Fitting an antibody to a Bacillus DUF3906 protein

The surface this antibody covers on a Bacillus DUF3906 family protein spans a helical face of charged and oily side chains, a mostly hydrophobic patch of strands, and loops bearing tyrosines and polar residues.

Target sequence: MEKYPIEFTIISPNGEVYEPDIVYITANTPDAAIQQVENEIKNRMGKYYTYKVKISMQNEEEQLALF

Starting antibody Fv: VH: EVQLVESGGGLVQPGGSLRLSCAASGFTFSSSIMNWVRQAPGKGLEWVGEIDSKAKGYTTHYAESVKGRFTISRDDSKNSLYLQMNSLKTEDTAVYYCARDVLPSPGPRTEEEIEAPWGQGTTVTVSS VL: DIVMTQTPLSLSVTPGQPASISCKSSQSYLIKFWSRFPNWVLQKPGQSPQRLIYEASKRDSGVPDRFSGSGSGTDFTLKISRVEAEDVGVYYCMQSVPHLTFGQGTKLEIK

The predicted pose of the binder on its target:
């Protein structure tokens, strides 16, 4: 298992965007880490809010190495 | 003036039915998420259910304790929210409130957009 | 499935003294983000609930500045710097997402 830097962005029902934030998620794969964050957002607020979740951009070389 | 007024409460026997109404004024009812919340005598607040706006398809969600027995509806042309209560149990005895729910947002909002009024409540007593 | 747990459940305060009420949320996987969402509601004796604080720390119009709210992780606090007689009632923490969820309530009394 590794820690992955996951960037998430929450969009309110009015379409207004919260500042992106980064959390570190321990998972077997980058896709598993992304899915953990998506599931938490969906379970907490997903029916009214939309979201974007991805591997953090600040590690572009690191992101490419994952593939 | 922002106002919510509940009505339709009363005394009913177990197994009976009641229909509660909530009249809204002073805010944009048609775009609001509306809730029913109840409070049993001497107890805390308990969420009963919600109904979304037309833009979200009038989707309803219910607490497990009332699912299948209670139905929430709304009539935006009358600024009114309804709760149909069937198969009533003694445990349903409570003051019933309607309440507007305002979801968090990072952007600026007008005073009308952030108001989260509660009604005065209507009492439902389920007793033999 | 969010559970909100308040402490204390009952509080007796001498007028003019501070009071503090805590609320813990059962879910906080994205801690910094969720700490901004709780509300505080007061139900005065014989009255309907009314919101005091929204989005953790924002006071509703007409709420005295002796009331303040804060959040940190799953822990949320309502503080009253100097309790007055009109402050008696039951205080609930609550959240609106995914639906309305309430703490058990904290009864504030004057001794």
């Amino acid at each position: 298992m590794e820690k992955y830097p996951i960037e998430f962005t929450i969009i309110s029902p009015n379409g207004e965007v919260y500042e992106p934030d980064i959390v570190y998620i321990t998972a077997n794969t980058p896709d598993a880490a992304i899915q953990q964050v998506e599931n938490e957002i969906k379970n907490r607020m997903g029916k009214y809010y939309t979201y974007k979740v991805k591997i953090s951009m600040q590690n572009e070389e690191e992101q490419l190495a994952l593939f | 003036e922002v106002q919510l007024v509940e009505s339709g409460g009363g005394l009913v026997q177990p197994g009976g039915s009641l229909r509660l109404s909530c009249a809204a004024s002073g805010f944009t009812f048609s775009s609001s998420i509306m809730n029913w919340v109840r409070q049993a005598p001497g107890k805390g607040l308990e969420w009963v259910g919600e109904i979304d706006s037309k833009a979200k398809g009038y989707t309803t969600h219910y607490a497990e304790s009332v699912k299948g027995r209670f139905t929430i509806s709304r009539d935006d042309s009358k600024n009114s929210l309804y709760l149909q209560m069937n198969s009533l149990k003694t445990e349903d005895t409570a003051v019933y409130y309607c309440a507007r729910d305002v979801l968090p947002s990072p952007g600026p909002r007008t005073e009308e957009e952030i108001e989260a009024p509660w009604g005065q409540g209507t009492t439902v007593t389920v007793s033999s | 499935d969010i559970v909100m747990t308040q402490t204390p459940l009952s509080l007796s305060v001498t007028p003019g003294q501070p009071a503090s009420i805590s609320c813990k949320s059962s879910q906080s996987y994205l801690i910094k983000f969720w700490s901004r969402f709780p509300n505080w509601v007061l139900q005065k004796p014989g009255q309907s609930p009314q919101r005091l604080i929204y989005e953790a720390s924002k006071r509703d119009s007409g709420v005295p500045d002796r009331f303040s709210g804060s959040g940190s992780g799953t822990d949320f606090t309502l503080k009253i710097s100097r309790v007055e007689a009109e402050d008696v009632g039951v205080y609930y923490c609550m959240q609106s997402v995914p639906h309305l969820t309430f703490g058990q309530g904290t009864k504030l009394e004057i001794k």

Antibody residues are marked HC (heavy chain) or LC (light chain), and unmarked residues belong to the target. Numbering runs sequentially along each chain. Every structure and outcome here is computed, with nothing measured at the bench. Each design is built on and compared with the running best, initially the starting antibody.

Design 1 is HC D52L/LC P98S. HC Asp52 hydrogen-bonds to Tyr48, and LC Pro98 rests against Arg44. Do the mutations leave affinity intact?

Prediction: No, expected affinity drops. No reliable pose emerges, so the loss cannot be traced to either contact.

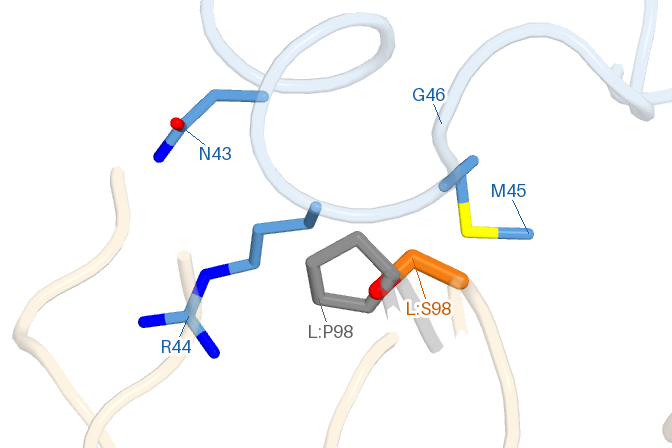
LC P98S near Arg44 and Met45, with the old side chain in gray, the new one in orange and target residues in blue. Throughout, dashed lines are the polar contacts of just the one model drawn; the description keeps to bonds found in a majority of the models.

Design 2 is HC S105R/LC W34E. HC Ser105, in CDR-H3, hydrogen-bonds to Ser12, Glu16 and Tyr18, while LC Trp34, in CDR-L1, has no steady contact. Does this variant retain less affinity than the running best?

Prediction: Yes, it is modelled to retain less. Its placement is uncertain, but arginine may be too long for the serine's polar niche.

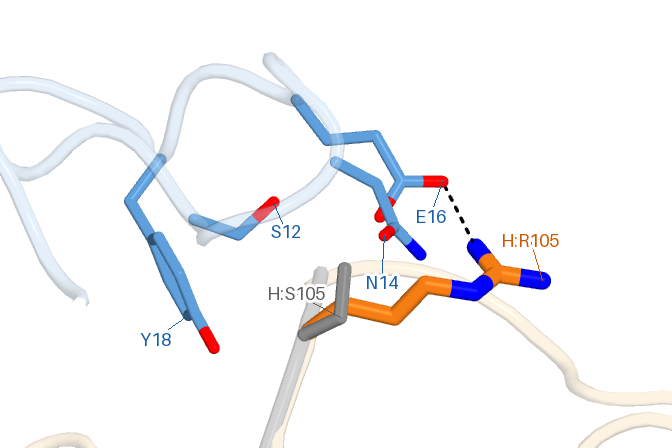
HC S105R beside Ser12, Asn14, Glu16 and Tyr18.

Design 3 is HC P106S/LC W34D. HC Pro106 lies along Glu16, Val17 and Tyr18, whereas LC Trp34 lacks a regular partner. How does binding change?

Prediction: Computed binding erodes. The complex is poorly defined, perhaps because serine supplies neither proline's rigidity nor its packing surface.

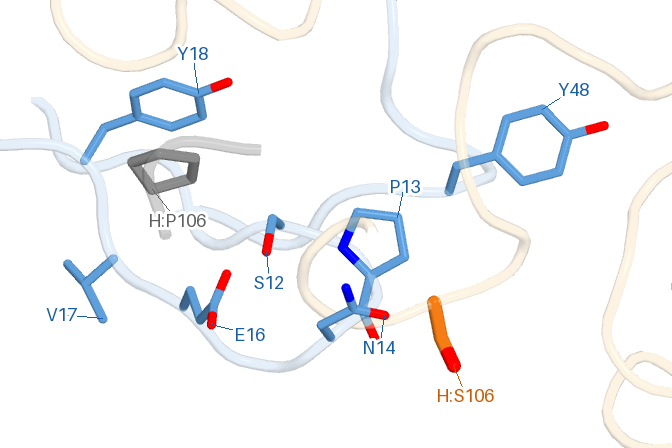
HC P106S overlaid on the earlier pose, near Glu16, Val17 and Tyr18.

Design 4 is HC L103F/G107I, both in CDR-H3. HC Leu103 touches Pro13, Tyr48 and Tyr49, and HC Gly107 makes a backbone hydrogen bond with Glu16. Is the pair affinity-enhancing, affinity-reducing or neutral?

Prediction: Strongly affinity-reducing in the model. There is no dependable structure, though added bulk at either position could crowd the loop.

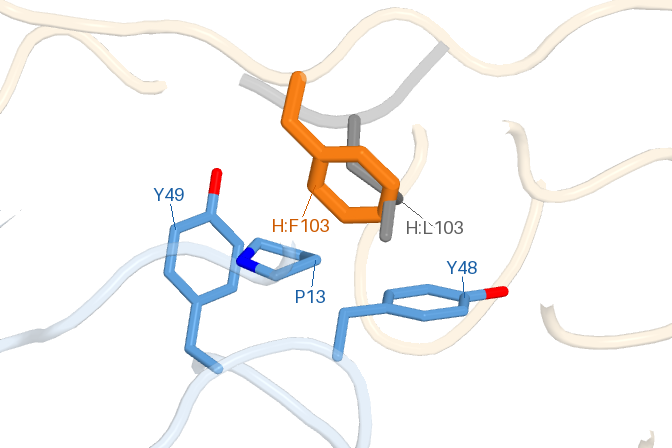
HC L103F among Pro13, Tyr48 and Tyr49.

Design 5 is HC P104W/LC V97Q. HC Pro104 has a backbone hydrogen bond with Tyr49, and LC Val97, in CDR-L3, contacts Met45 and Tyr49. Does affinity survive?

Prediction: No, modelled affinity falls sharply. The antibody finds no settled position, possibly because both mutations disturb the surroundings of Tyr49.

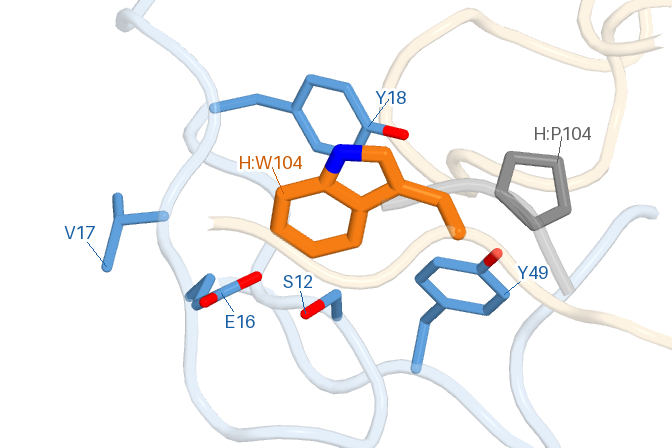
HC P104W superimposed on the earlier pose, with Tyr18 and Tyr49.

Design 6 is HC G107F/LC L30I. It replaces the glycine bonded to Glu16 and a CDR-L1 leucine that touches Phe8. Does it hold less affinity than the running best?

Prediction: Yes, far less is expected. No convincing pose explains why, but both bulky replacements of HC Gly107 accompany large losses, suggesting a need for glycine's size or flexibility.

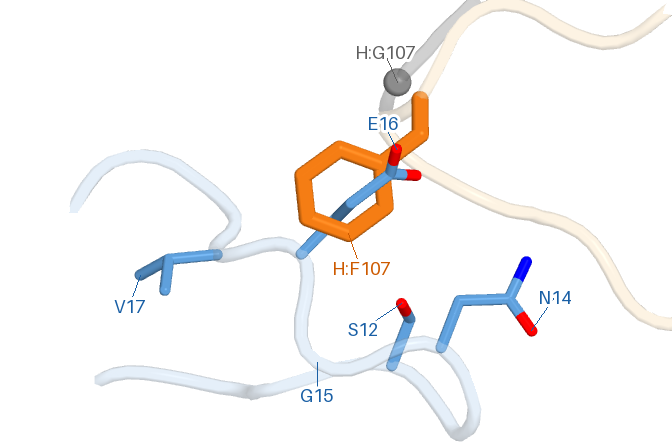
HC G107F placed on the earlier pose, near Asn14, Gly15 and Glu16.

Design 7 is HC D52L/LC Y29I. HC Asp52, in CDR-H2, bonds to and leans on Tyr48, while LC Tyr29, in CDR-L1, lies against Glu40. What happens to binding?

Prediction: Modelled binding gets a boost, and this becomes the running best. HC Leu52 keeps the Tyr48 packing without the hydrogen bond. LC Ile29 meets Ile25, Gln36 and Val37, a largely oily patch that plausibly suits it. Glu40 gains LC Ser28 and LC Trp34 as partners, while HC Leu103 leaves Pro13. Since design 1 shares HC D52L, the difference between them lies in the light chain.

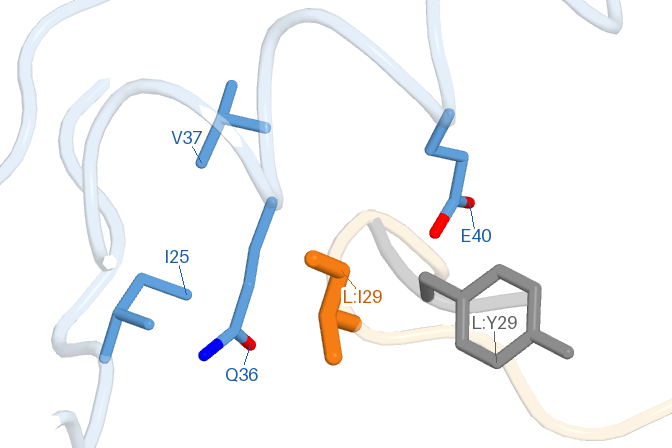
LC Y29I with Ile25, Gln36, Val37 and Glu40.

Design 8 is HC D101L/LC I31E, in CDR-H3 and CDR-L1. Neither original residue touches the target consistently. Does the pair enhance affinity, reduce it or make no difference?

Prediction: It enhances computed affinity, and both mutations carry forward. Neither new residue makes steady contact, so the cause is unclear and may involve loop shape. Elsewhere, HC Ser53 bonds to Tyr48, LC Ile29 reaches Glu40 and LC Trp34 reaches Ile10, while LC Phe33 loses Met45.

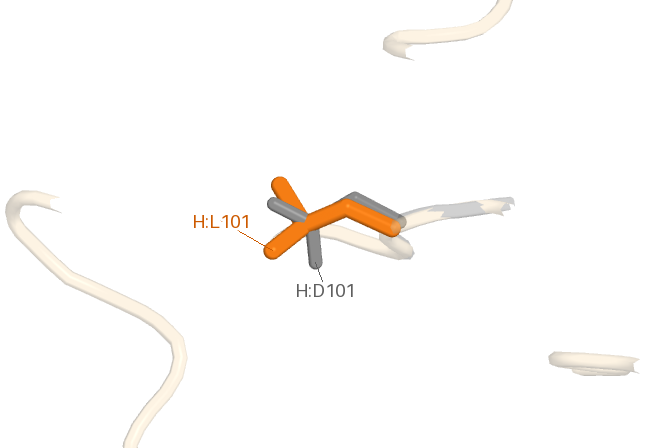
HC D101L, with no target residue near enough to draw.

Design 9 is HC I33E/LC P98L. HC Ile33, in CDR-H1, presses on Tyr48. LC Pro98 touches Arg44 and has a backbone hydrogen bond with Lys47. Is affinity preserved?

Prediction: No, expected affinity drops steeply. The binding geometry is unresolved. Placing a charge against the Tyr48 ring and loosening CDR-L3 are both plausible costs.

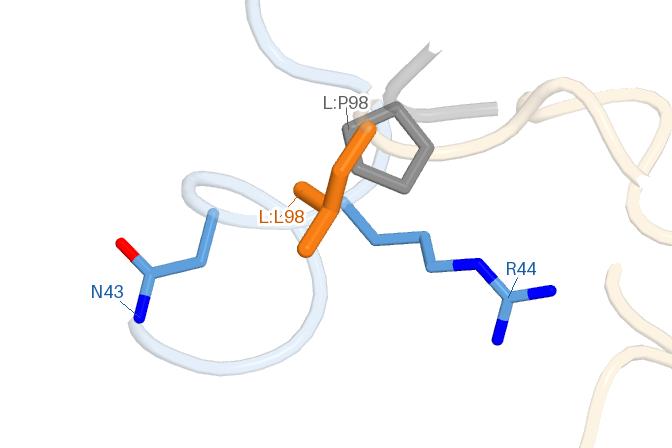
LC P98L laid over the earlier pose, beside Asn43 and Arg44.

Design 10 is HC L52V/LC V97M. HC Leu52 contacts Lys47 and Tyr48, and LC Val97 now has a backbone hydrogen bond with Arg44. Does the variant retain less affinity?

Prediction: No, computed affinity is about the same, and the running best stays. HC Val52 touches only Tyr48, while LC Met97 keeps its bond and adds packing against Arg44, Met45 and Tyr49. HC Glu50 gains a hydrogen bond as HC Ser53 and HC Lys56 lose theirs. The gains and losses may cancel.

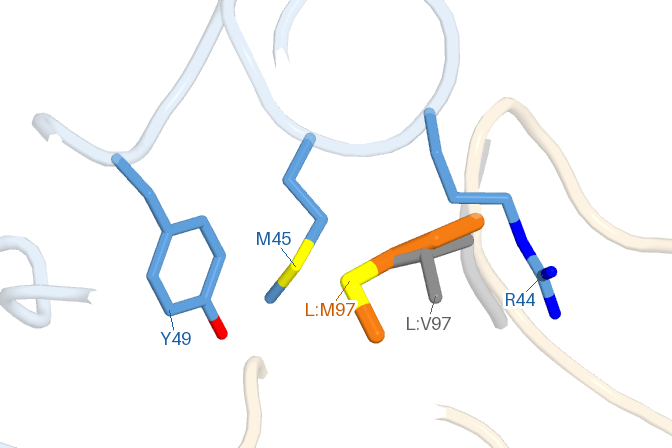
LC V97M next to Arg44, Met45 and Tyr49.

Design 11 is HC S105P/LC W34E. HC Ser105 has a backbone hydrogen bond with Tyr18. LC Trp34 now bonds to Glu40 and nestles among Ile10, Ile41, Arg44 and Met45. How does binding respond?

Prediction: Modelled binding erodes badly, leaving no trustworthy pose. Proline lacks an amide hydrogen that the Tyr18 bond may need, and glutamate probably suits neither the oily patch nor nearby Glu40.

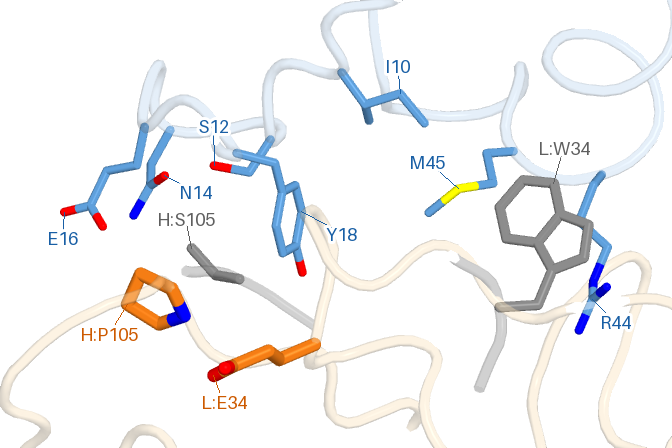
LC W34E/HC S105P overlaid on the earlier pose, with Ile10, Tyr18, Arg44 and Met45.

Design 12 is HC S105D/LC W34L, replacing the same serine at Tyr18 and the same tryptophan against Ile10 and the helix. Is this affinity-enhancing, affinity-reducing or neutral?

Prediction: Affinity-enhancing in the model, making it the running best. HC Asp105 keeps the Tyr18 bond and hydrogen-bonds to Ser12 and Asn14, which seem well matched to a short acceptor. LC Leu34 maintains nonpolar contact with Arg44 and Met45. LC Lys32 gains a salt bridge to Asp21, and HC Glu50 replaces HC Ser53 in bonding to Tyr48. Either mutation could be responsible.

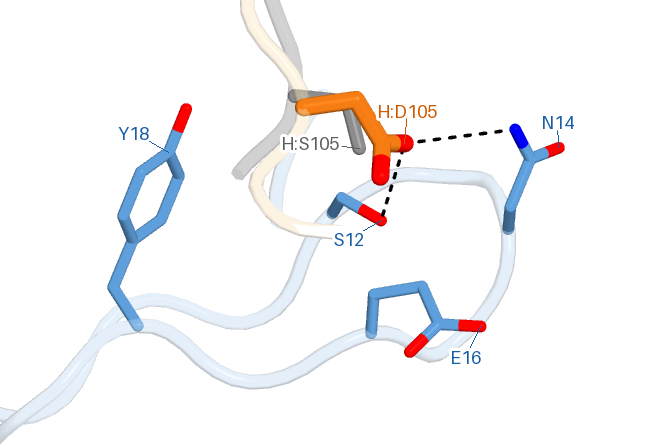
HC S105D among Ser12, Asn14, Glu16 and Tyr18.

Design 13 is HC L103F/P104R. HC Leu103 sits against Tyr48 and Tyr49, and HC Pro104 makes backbone hydrogen bonds with Tyr18 and Tyr49. Does affinity stay intact?

Prediction: No, computed affinity drops. HC Phe103 trades Tyr48 for Pro13 and Asn14, while HC Arg104 holds Tyr18 but loses Tyr49. The HC Glu50 salt bridge to Lys47 and the HC Asp105 bond to Tyr18 also disappear, apparently outweighing new light-chain bonds to Arg44.

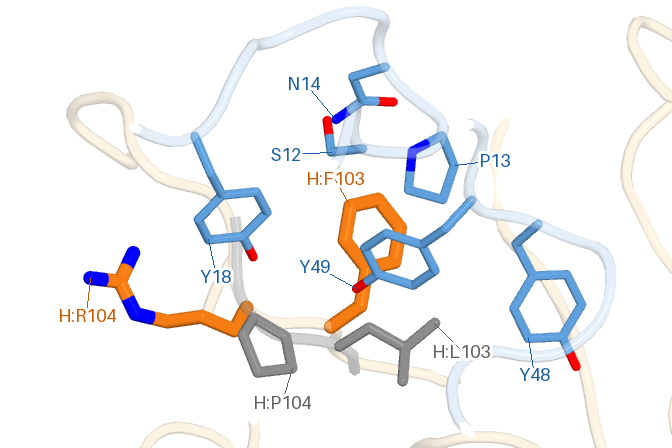
HC L103F/P104R with Pro13, Asn14, Tyr18, Tyr48 and Tyr49.

Design 14 is HC L52W/LC F33R. HC Leu52 touches Tyr48, and LC Phe33 sits among Phe8, Ile10, Tyr18 and Met45. Does this variant keep less affinity than the running best?

Prediction: Yes, it is expected to keep far less. HC Trp52 spans Lys47 and Tyr48, but HC Glu50 and HC His61 lose their hold on Lys47. LC Arg33 leaves Met45 and forms a salt bridge with Asp21. That bridge may not repay the cost of putting charge in a hydrophobic cluster, and tryptophan may displace its neighbours.

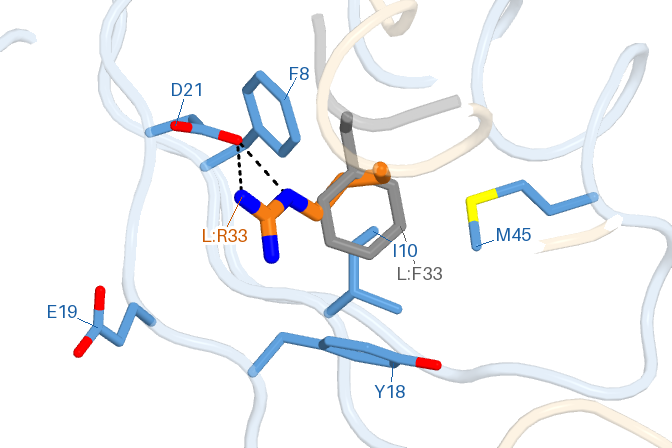
LC F33R amid Phe8, Ile10, Tyr18, Asp21 and Met45.

Design 15 is LC S28M/P98G. LC Ser28 hydrogen-bonds to Glu40, while LC Pro98 touches Arg44 and has backbone bonds with Lys47 and Tyr48. What is the effect on binding?

Prediction: Modelled binding weakens greatly, with no clear docking arrangement. Methionine lacks serine's hydroxyl, and glycine may leave CDR-L3 too flexible.

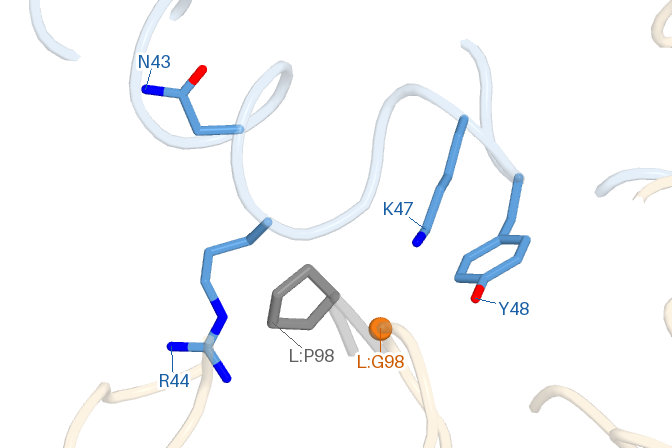
LC P98G set on the earlier pose, near Arg44, Lys47 and Tyr48.

The overall best is design 12, combining HC D52L/D101L/S105D with LC Y29I/I31E/W34L. It ranks far above the start and has a confidently predicted interface.

Its sequence: VH: EVQLVESGGGLVQPGGSLRLSCAASGFTFSSSIMNWVRQAPGKGLEWVGEILSKAKGYTTHYAESVKGRFTISRDDSKNSLYLQMNSLKTEDTAVYYCARLVLPDPGPRTEEEIEAPWGQGTTVTVSS VL: DIVMTQTPLSLSVTPGQPASISCKSSQSILEKFLSRFPNWVLQKPGQSPQRLIYEASKRDSGVPDRFSGSGSGTDFTLKISRVEAEDVGVYYCMQSVPHLTFGQGTKLEIK

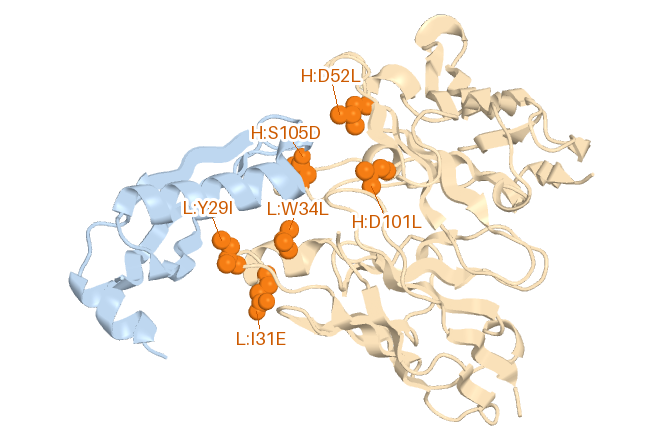
The final complex, with the target pale blue, the antibody pale orange and side chains that differ from the start as orange spheres.

Because the mutations come in pairs, lessons about single positions are inferences. The predictions favor aliphatic side chains around Tyr48, at HC 33, 52, 101 and 103, with HC Glu50 pairing with Lys47. Across the strands and helix, they favor hydrophobic LC Ile29, LC Leu30, LC Phe33 and LC Leu34, edged by polar links from LC Ser28 to Glu40 and LC Lys32 to Asp21. Along Ser12 to Tyr18, they favor a short hydrogen-bond acceptor at HC 105, flanked by prolines.

They disfavor designs that add bulk at HC 103 or 107, put arginine or proline at HC 105, or bring charge to HC 33, LC 33 or LC 34. The prolines at HC 104, HC 106 and LC 98 look worth keeping, since every design that replaces one is predicted to bind less well.